Engineer: The target is the Regulator of ribonuclease activity B domain-containing protein from Alteromonadaceae.

Target sequence: MLGIDTFPEDDQTSQILAEMAESGIDLSQEMKIDFIGAFEFKETAEEAIKIVESLVISGRQFETVKLAKPEFGGGVELIASLTLVPTQEVITEIDDAFTTCIENLRGYSDGWGVELEM

Starting nanobody, numbered sequentially: QVQLVESGGGSVQPGGSLRLSCVVSGYNIRIFYAGWFRQVPGKGLEWVSGISSRTGTTYYADSVKGRFTISQDNAKNTVYLQMNSLKPEDTAMYYCAALVLQLDKLYSREYWGKGTQVTVSS

Modelled complex:
């Protein structure tokens, strides 16, 4: 399956953050960041929750891990969230660890985003 | 929602040419990378070509270098794959995939099309 790692450009995260900033988002603030995994089977996704909750990345842990129905298609999404200032270095570090973890559990990393407070 | 729709597939004789198109649609989106993959029934997905939408840098699998050209039209959110000097081993279902940011939701995600068939045979 295609992941962010499939494309050759190493600095994808910086470009995404730059586009968010150009659209008016203040990236100097702590924000709730969601990392999204995709699983074919609910049972596999349910098993992954505890493992992802226990993941520690440079002293950080996900604050919430939940399952959701995908916007399009079948299967199950796992959404792992934490609050941080979204820099390229930090996002890349967490995304790499999350992706490795999800892939070891037979899932796929399916992107990340900023959760907006309304 | 973000949707990728491939077109331009079909049947062609060896040595022929086809041009595949992938239209990326969605509200308030930005494409960062797009690429083409192919799959022969009973085999895994094979990466074919990719393009960085921001820099325009192109990448190719060794099996298609010199024969295939990837390009983009950012005004139309469309990615193209020009396939020349086609061989029977190029026969496959071709899928477009893209890394897309939805600015209204601030999520960057990977999206796939449903594929377009390319058949190269006498």
């Amino acid at each position: 399956m295609l992941g962010i790692d499939t494309f050759p450009e190493d600095d994808q995260t910086s470009q995404i953050l730059a586009e968010m900033a150009e659209s008016g988002i203040d990236l100097s603030q702590e924000m709730k960041i969601d990392f999204i995994g995709a699983f074919e089977f609910k049972e596999t996704a349910e098993e992954a929750i505890k493992i992802v909750e226990s993941l520690v990345i440079s002293g950080r842990q996900f604050e919430t891990v939940k399952l959701a129905k995908p916007e399009f298609g079948g299967g199950v999404e796992l959404i792992a969230s934490l609050t941080l200032v979204p820099t390229q270095e930090v996002i890349t570090e967490i995304d790499d660890a999350f992706t490795t973890c999800i892939e070891n559990l037979r899932g796929y990393s399916d992107g990340w985003g900023v959760e907006l407070e309304m | 929602q973000v949707q990728l729709v491939e077109s331009g597939g079909g049947s062609v004789q060896p040595g022929g040419s086809l041009r595949l198109s992938c239209v990326v649609s969605g509200y308030n989106i930005r494409i960062f990378y797009a690429g083409w993959f192919r799959q022969v029934p009973g085999k895994g997905l094979e990466w074919v070509s990719g393009i960085s939408s921001r820099t325009g840098t192109t990448y190719y699998a060794d099996s298609v270098k010199g024969r295939f050209t990837i390009s983009q039209d950012n005004a139309k959110n469309t990615v193209y794959l020009q396939m020349n000097s086609l061989k029977p081993e190029d026969t496959a279902m071709y899928y477009c995939a893209a890394l897309v940011l939805q600015l209204d939701k601030l999520y960057s995600r990977e999206y796939w099309g449903k594929g377009t068939q390319v058949t190269v045979s006498s």

All structures and effects here come from computation, and none from experiment.

What does F32I do? The binder's Phe32, in CDR1, rests against target Gln15, Ile16 and Glu19.

Analyst: The modelled interface improves, and this mutant becomes the running best. Ile32 keeps target Ile16 and Glu19, while binder Arg54 gains a salt bridge to target Glu22. A more compact hydrophobic side chain may let the neighbouring loops settle against this helix.

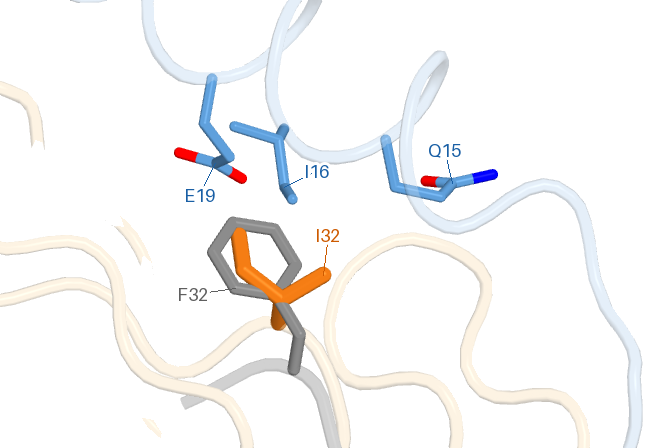
F32I beside target Gln15, Ile16 and Glu19, with the old side chain gray, the new one orange and target residues blue. Throughout, dashed lines are the polar contacts of just the one model drawn; some don't hold up in repeat predictions, and the text doesn't count them.

Engineer: And Y107S, in CDR3? The tyrosine hydrogen-bonds to target Asp34 and lies against that residue, Ile36 and Gly113.

Analyst: Predicted binding is reduced, so Tyr107 stays. Serine only grazes target Trp112 and Gly113. It is probably too small to cover the strand surface beneath the ring.

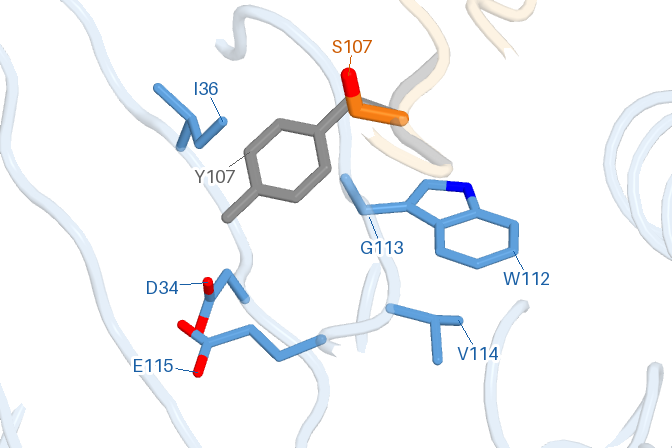
Y107S with target Asp34, Ile36, Trp112 and Gly113.

Engineer: Binder Arg109, also in CDR3, forms a salt bridge with target Glu77. What happens with R109P?

Analyst: This is expected to be a much weaker binder and is dropped. Proline makes no lasting contact, and binder Tyr107 loses its hold on target Asp34 and Gly113. Removing a positive charge near acidic residues probably hurts, and proline may also distort the loop.

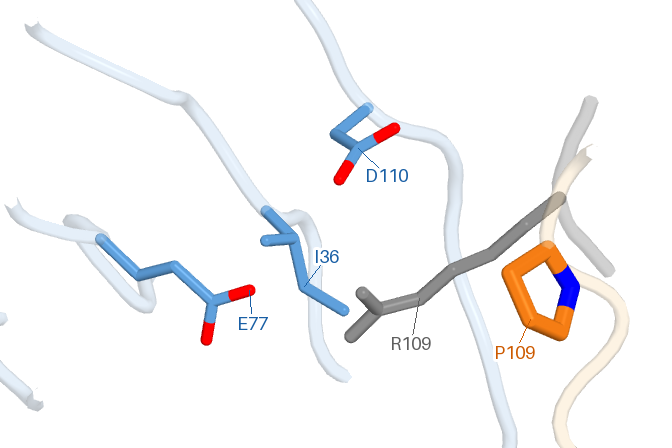
R109P with target Ile36, Glu77 and Asp110.

Engineer: What about Y33N? This CDR1 tyrosine touches target Phe7, Asp10, Gln12 and Gln15, with a hydrogen bond to Asp10.

Analyst: Predicted binding is essentially unchanged, and the running best stands. Asn33 retains only target Phe7, so the tyrosine's other contacts seem to contribute less than their extent suggests.

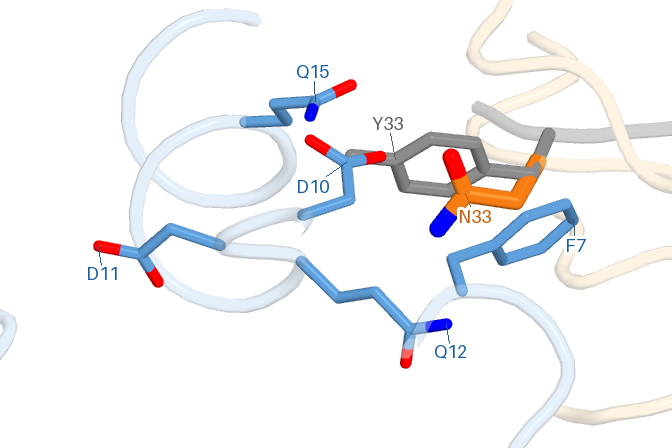
Y33N with target Phe7, Asp10, Gln12 and Gln15.

Engineer: Suppose we take R30L+Y33F+Y107F. Binder Arg30, in CDR1, pairs with target Glu19, and the tyrosines hydrogen-bond to target Asp10 and Asp34, respectively.

Analyst: The mutant is about level by the score and is not kept. Leu30 still touches target Glu19, Phe33 stays by target Phe7, Gln12 and Gln15, and Phe107 covers target Ile36 and Gly111 through Gly113. The lost polar bonds may be dispensable, although gains and losses could be cancelling.

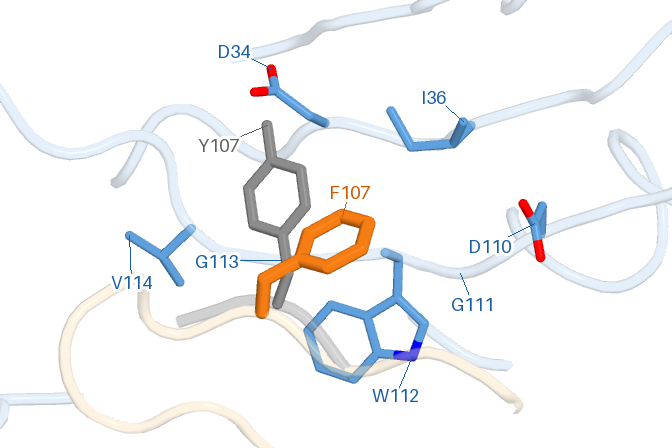
Y107F with target Asp34, Ile36, Gly111, Trp112 and Gly113.

Engineer: How does L99R+D104T+S108N fare, all in CDR3? Leu99 contacts target Gln12 and Ile16, and Asp104 brushes target Leu116. Ser108 touches target Ile16 and hydrogen-bonds to the backbone of target Trp112, partly through its own backbone.

Analyst: It is superior by the score, and all three mutations are carried forward. Arg99 hydrogen-bonds to target Gln12, while Thr104 remains peripheral. Asn108 preserves the serine's bonds and adds packing against target Trp112. A snugger fit there, or a more positive charge facing an acidic target, could help, but no single mutation can take the credit.

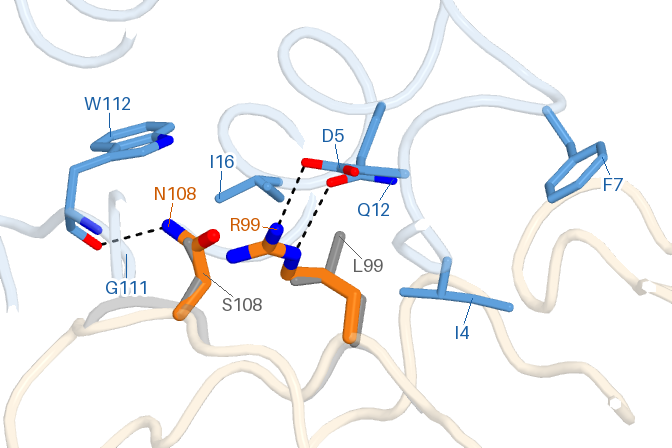
S108N and L99R with target Gln12, Ile16 and Trp112.

Engineer: Consider Y33F+N108Y+E110G. Binder Tyr33 now hydrogen-bonds to target Gln12 and Gln15, and Asn108 holds target Trp112. Glu110, in CDR3, contacts target Gly3 and bonds to the backbone of target Ile4.

Analyst: The modelled interface deteriorates sharply, and the set is discarded. Phe33 loses the tyrosine's hydrogen bonds, and Gly110 hardly reaches the target. Tyr108 keeps the backbone pairing with target Trp112 and bonds to target Gln12, but loses the other bond to the Trp112 backbone. Any of these losses could contribute.

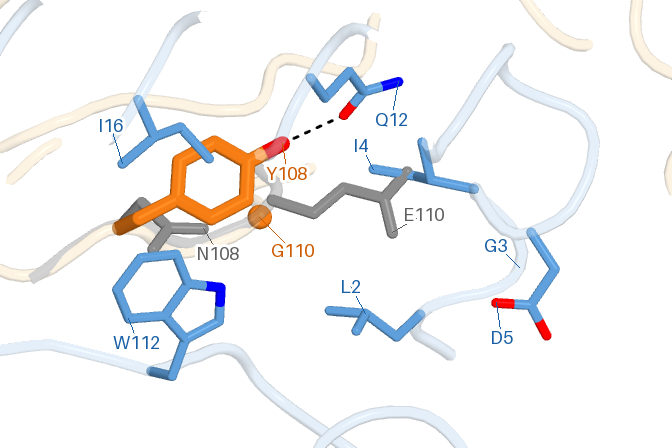
N108Y and E110G with target Gly3, Ile4, Gln12 and Trp112.

Engineer: What of R99Q+L106T+N108Y? Besides Asn108, that replaces binder Arg99, bonded to target Gln12, and Leu106. This CDR3 leucine nestles against target Met20, Ile25 and Leu116 and pairs its backbone with target Val114.

Analyst: Predicted binding is greatly reduced, so the running best holds. No reliable bound arrangement emerges, leaving no new contacts to read. Threonine may fill the leucine's hydrophobic site poorly, but Tyr108 is a suspect too.

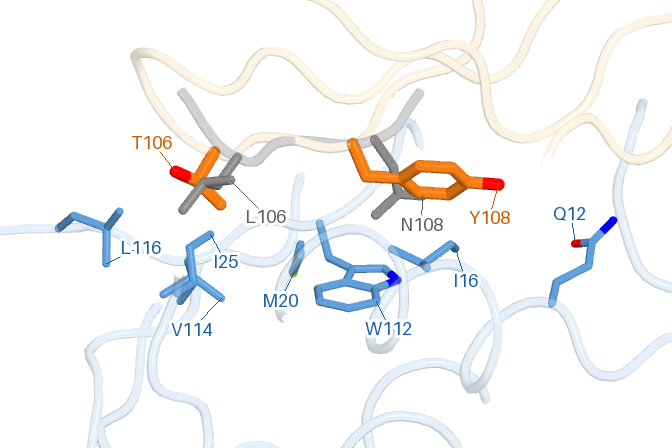
L106T and N108Y with target Met20, Ile25, Trp112, Val114 and Leu116.

Engineer: And I32F+S52G+R99L? Binder Ile32 sits on target Ile16 and Glu19. Ser52, in CDR2, hydrogen-bonds to target Gln15, as Arg99 does to target Gln12.

Analyst: By the score it is far inferior, and it is set aside. Its placement on the target is uncertain. It reverses two earlier mutations and removes the serine hydroxyl, which may together loosen the grip on the helix.

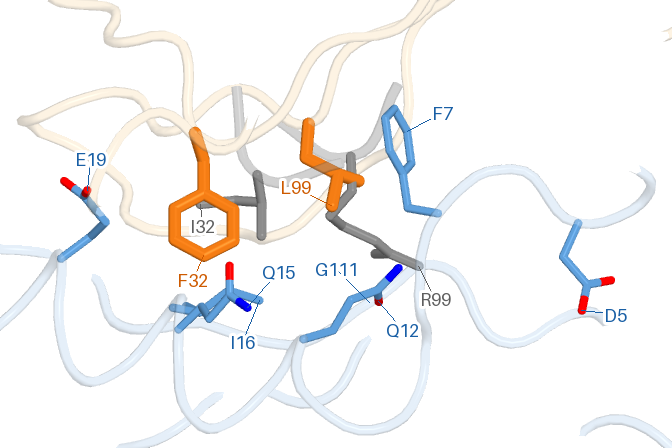
I32F and R99L with target Gln12, Gln15, Ile16 and Glu19.

Engineer: What does Y107F do alone? The binder's tyrosine still bonds to target Asp34 and covers target Ile36 and Gly113.

Analyst: Predicted binding is improved, making this the running best. Phe107 lies on target Ile36, Gly111 and Trp112. Binder Lys105 gains a salt bridge to target Glu71, while binder Arg109 trades target Glu77 for Asp110. Taken with the serine result, this suggests that the ring matters and the hydroxyl is expendable. The earlier level result with Phe107 involved other mutations and a different background.

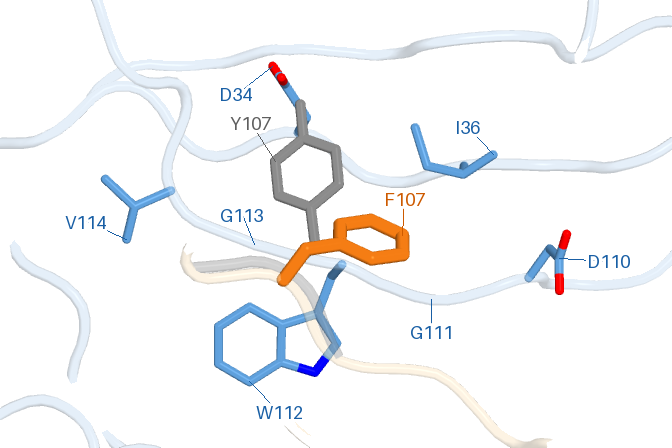
Y107F with target Asp34, Ile36, Gly111 and Trp112.

Engineer: How about N108F? Binder Asn108 fits against target Ile16 and Trp112 and bonds to the latter's backbone.

Analyst: The modelled interface deteriorates greatly, so asparagine stays. The prediction gives no dependable docking position. Phenylalanine has no side-chain hydrogen-bonding group and may crowd the space between the target's helix and strand.

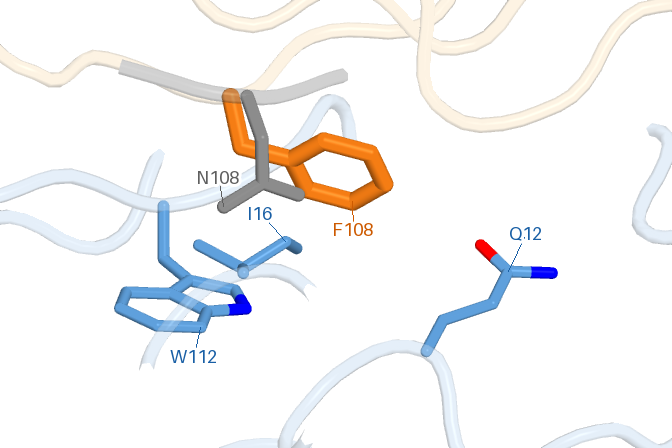
N108F with target Gln12, Ile16 and Trp112.

Engineer: Then take A34L+S52Y+N108L. Binder Ala34, in CDR1, grazes target Phe7, Ser52 hydrogen-bonds to target Asp10 and Gln15, and Asn108 bonds to target Trp112.

Analyst: A much weaker binder is expected, and none of these is kept. Again, the complex cannot be modelled with confidence. Each mutation adds hydrophobic bulk, so crowding or lost hydrogen bonds are plausible, but the blame cannot be divided.

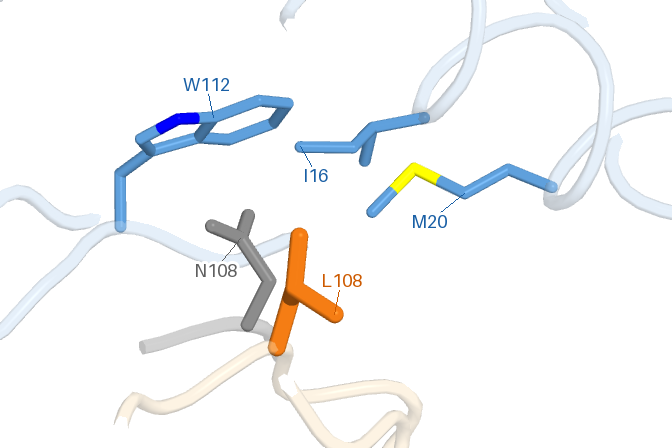
N108L with target Ile16, Met20 and Trp112.

Engineer: Binder Glu110 now only skims target Met1, Gly3 and Ile4. What comes of E110R?

Analyst: The mutant is inferior by the score and is not adopted. Yet Arg110 packs against target Gly3 and Ile4, forms a salt bridge with target Asp5 and bonds to the backbone of target Ser109. Binder Arg99 also pairs with Asp5, while binder Ile32 loses target Gln15. These contacts do not readily explain the decline.

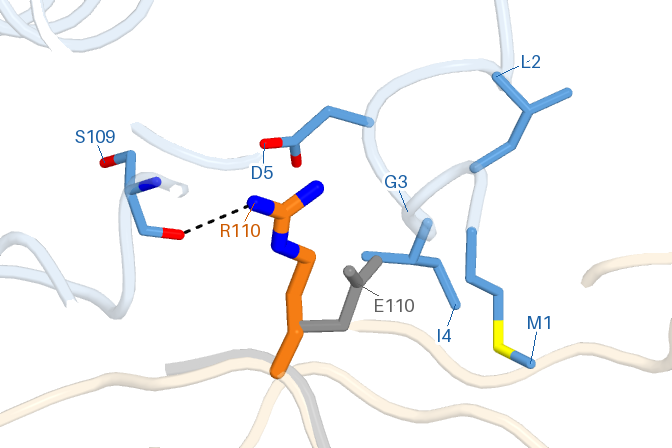
E110R with target Gly3, Ile4, Asp5 and Ser109.

Engineer: What about N108W, replacing the asparagine that touches target Ile16 and bonds to target Trp112?

Analyst: Predicted binding is heavily reduced, and Asn108 remains. Tryptophan contacts target Ile16, Gly111 and Trp112, but the hydrogen bonds to Trp112 vanish, including the backbone pairing. Its bulk probably pushes the binder's loop off the strand, consistent with the other large residues tried here.

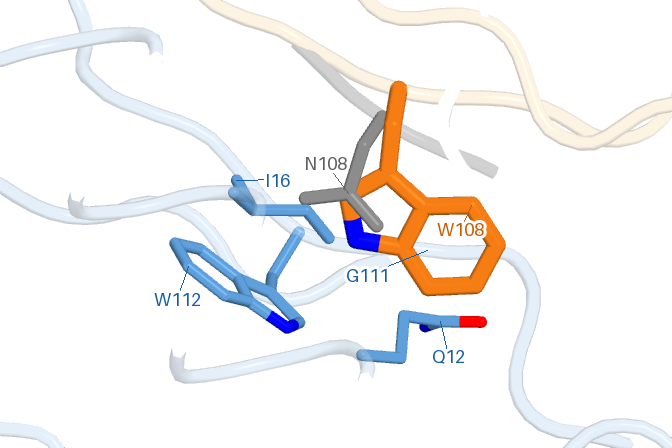
N108W with target Ile16, Gly111 and Trp112.

Engineer: And E110I, at the binder glutamate that lightly touches target Met1, Gly3 and Ile4?

Analyst: There is no appreciable change in predicted binding, so Glu110 stays. Isoleucine just brushes target Thr6. Exchanging one marginal contact for another apparently matters little.

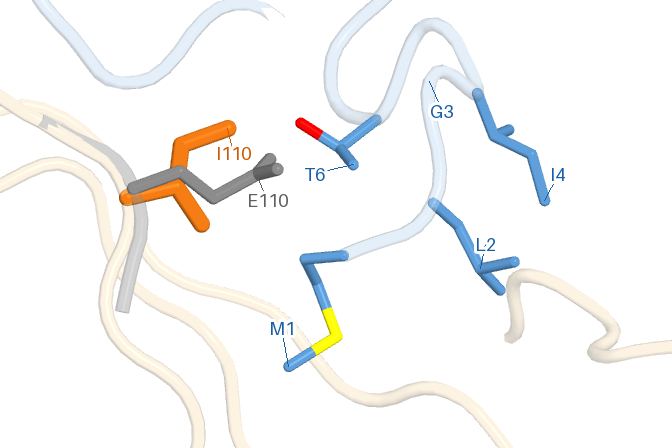
E110I with target Met1, Gly3, Ile4 and Thr6.

Engineer: Binder Gly35, in CDR1, makes only faint contact with target Phe7. What does G35E do?

Analyst: The modelled interface deteriorates, and glycine is retained. Glu35 packs against target Phe7, while binder Leu106 loses its packing on target Val114. Pressing a carboxylate against a hydrophobic ring probably costs more than the added contact returns.

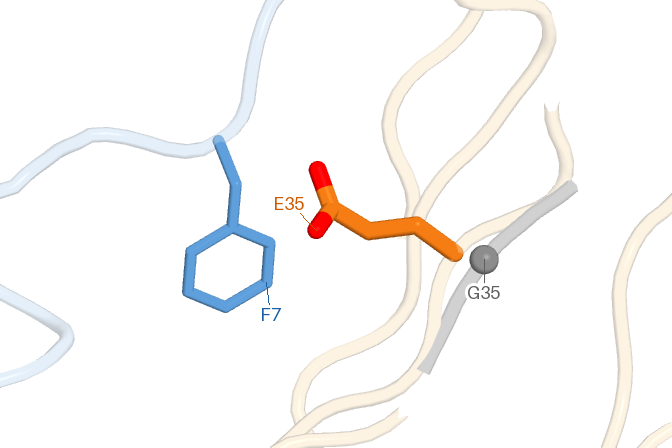
G35E with target Phe7.

Engineer: How does I32A+Y59F+K105S do? Binder Ile32 now spans target Gln12, Gln15, Ile16 and Glu19. Tyr59, in CDR2, rests on target Pro8, and Lys105, in CDR3, pairs with target Glu71.

Analyst: It is expected to be a far weaker binder, and the running best is unchanged. The nanobody shifts on the target. Ala32 reaches only target Ile16 and Ser105 loses the salt bridge, while Phe59 keeps target Pro8. Lost packing and charge pairing are likely causes, though neither is isolated.

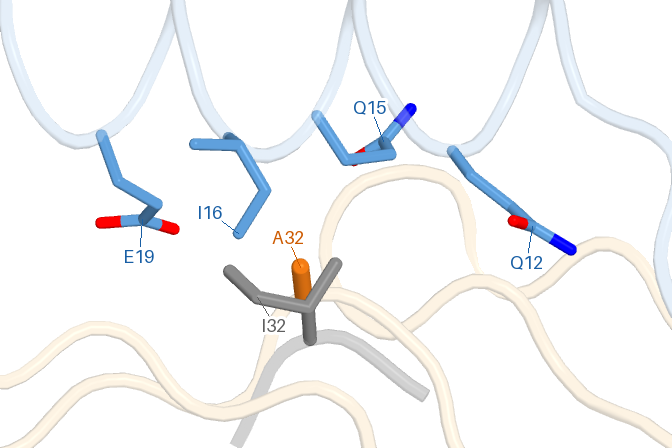
I32A with target Gln12, Gln15, Ile16 and Glu19.

Engineer: Which design is best overall?

Analyst: The one carrying F32I+L99R+D104T+Y107F+S108N. It is far superior to the start by the score, and its interface is predicted with confidence.

Final sequence: QVQLVESGGGSVQPGGSLRLSCVVSGYNIRIIYAGWFRQVPGKGLEWVSGISSRTGTTYYADSVKGRFTISQDNAKNTVYLQMNSLKPEDTAMYYCAARVLQLTKLFNREYWGKGTQVTVSS

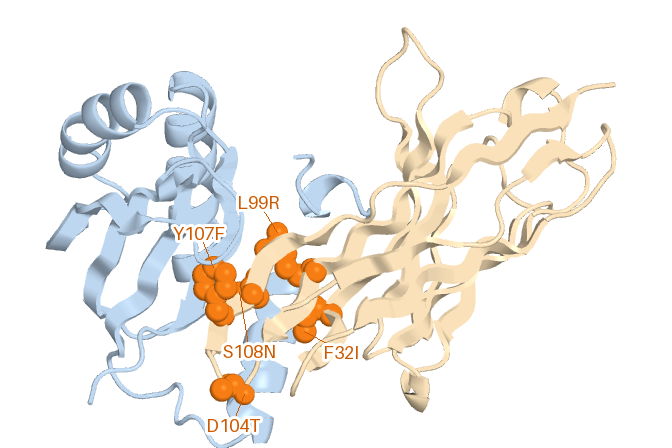
The final complex, with the target pale blue, the binder pale orange and side chains that differ from the start as orange spheres.

Engineer: What does this target want from a binder?

Analyst: The predictions favor a CDR3 that pairs its backbone with target Trp112 and Val114, through binder positions 108 and 106. Position 108 suits a small hydrogen-bonding residue such as asparagine, and 107 an aromatic ring over target Ile36, preferably phenylalanine. Leu106 fills the hydrophobic site at target Met20, Ile25 and Leu116, though it is never changed alone.

On the helix around target Ile16, the predictions prefer isoleucine to phenylalanine at binder position 32. They favor keeping Arg109 near the target's acidic residues, with less direct support for binder Arg99, Lys105 and Ser52. Binder position 33 tolerates asparagine and 110 tolerates isoleucine, without gain.

They disfavor large side chains at binder position 108, serine at 107, proline at 109, glutamate at 35 and arginine at 110. Added contacts count for little in these models if they come at the expense of the backbone pairing along the target's strand.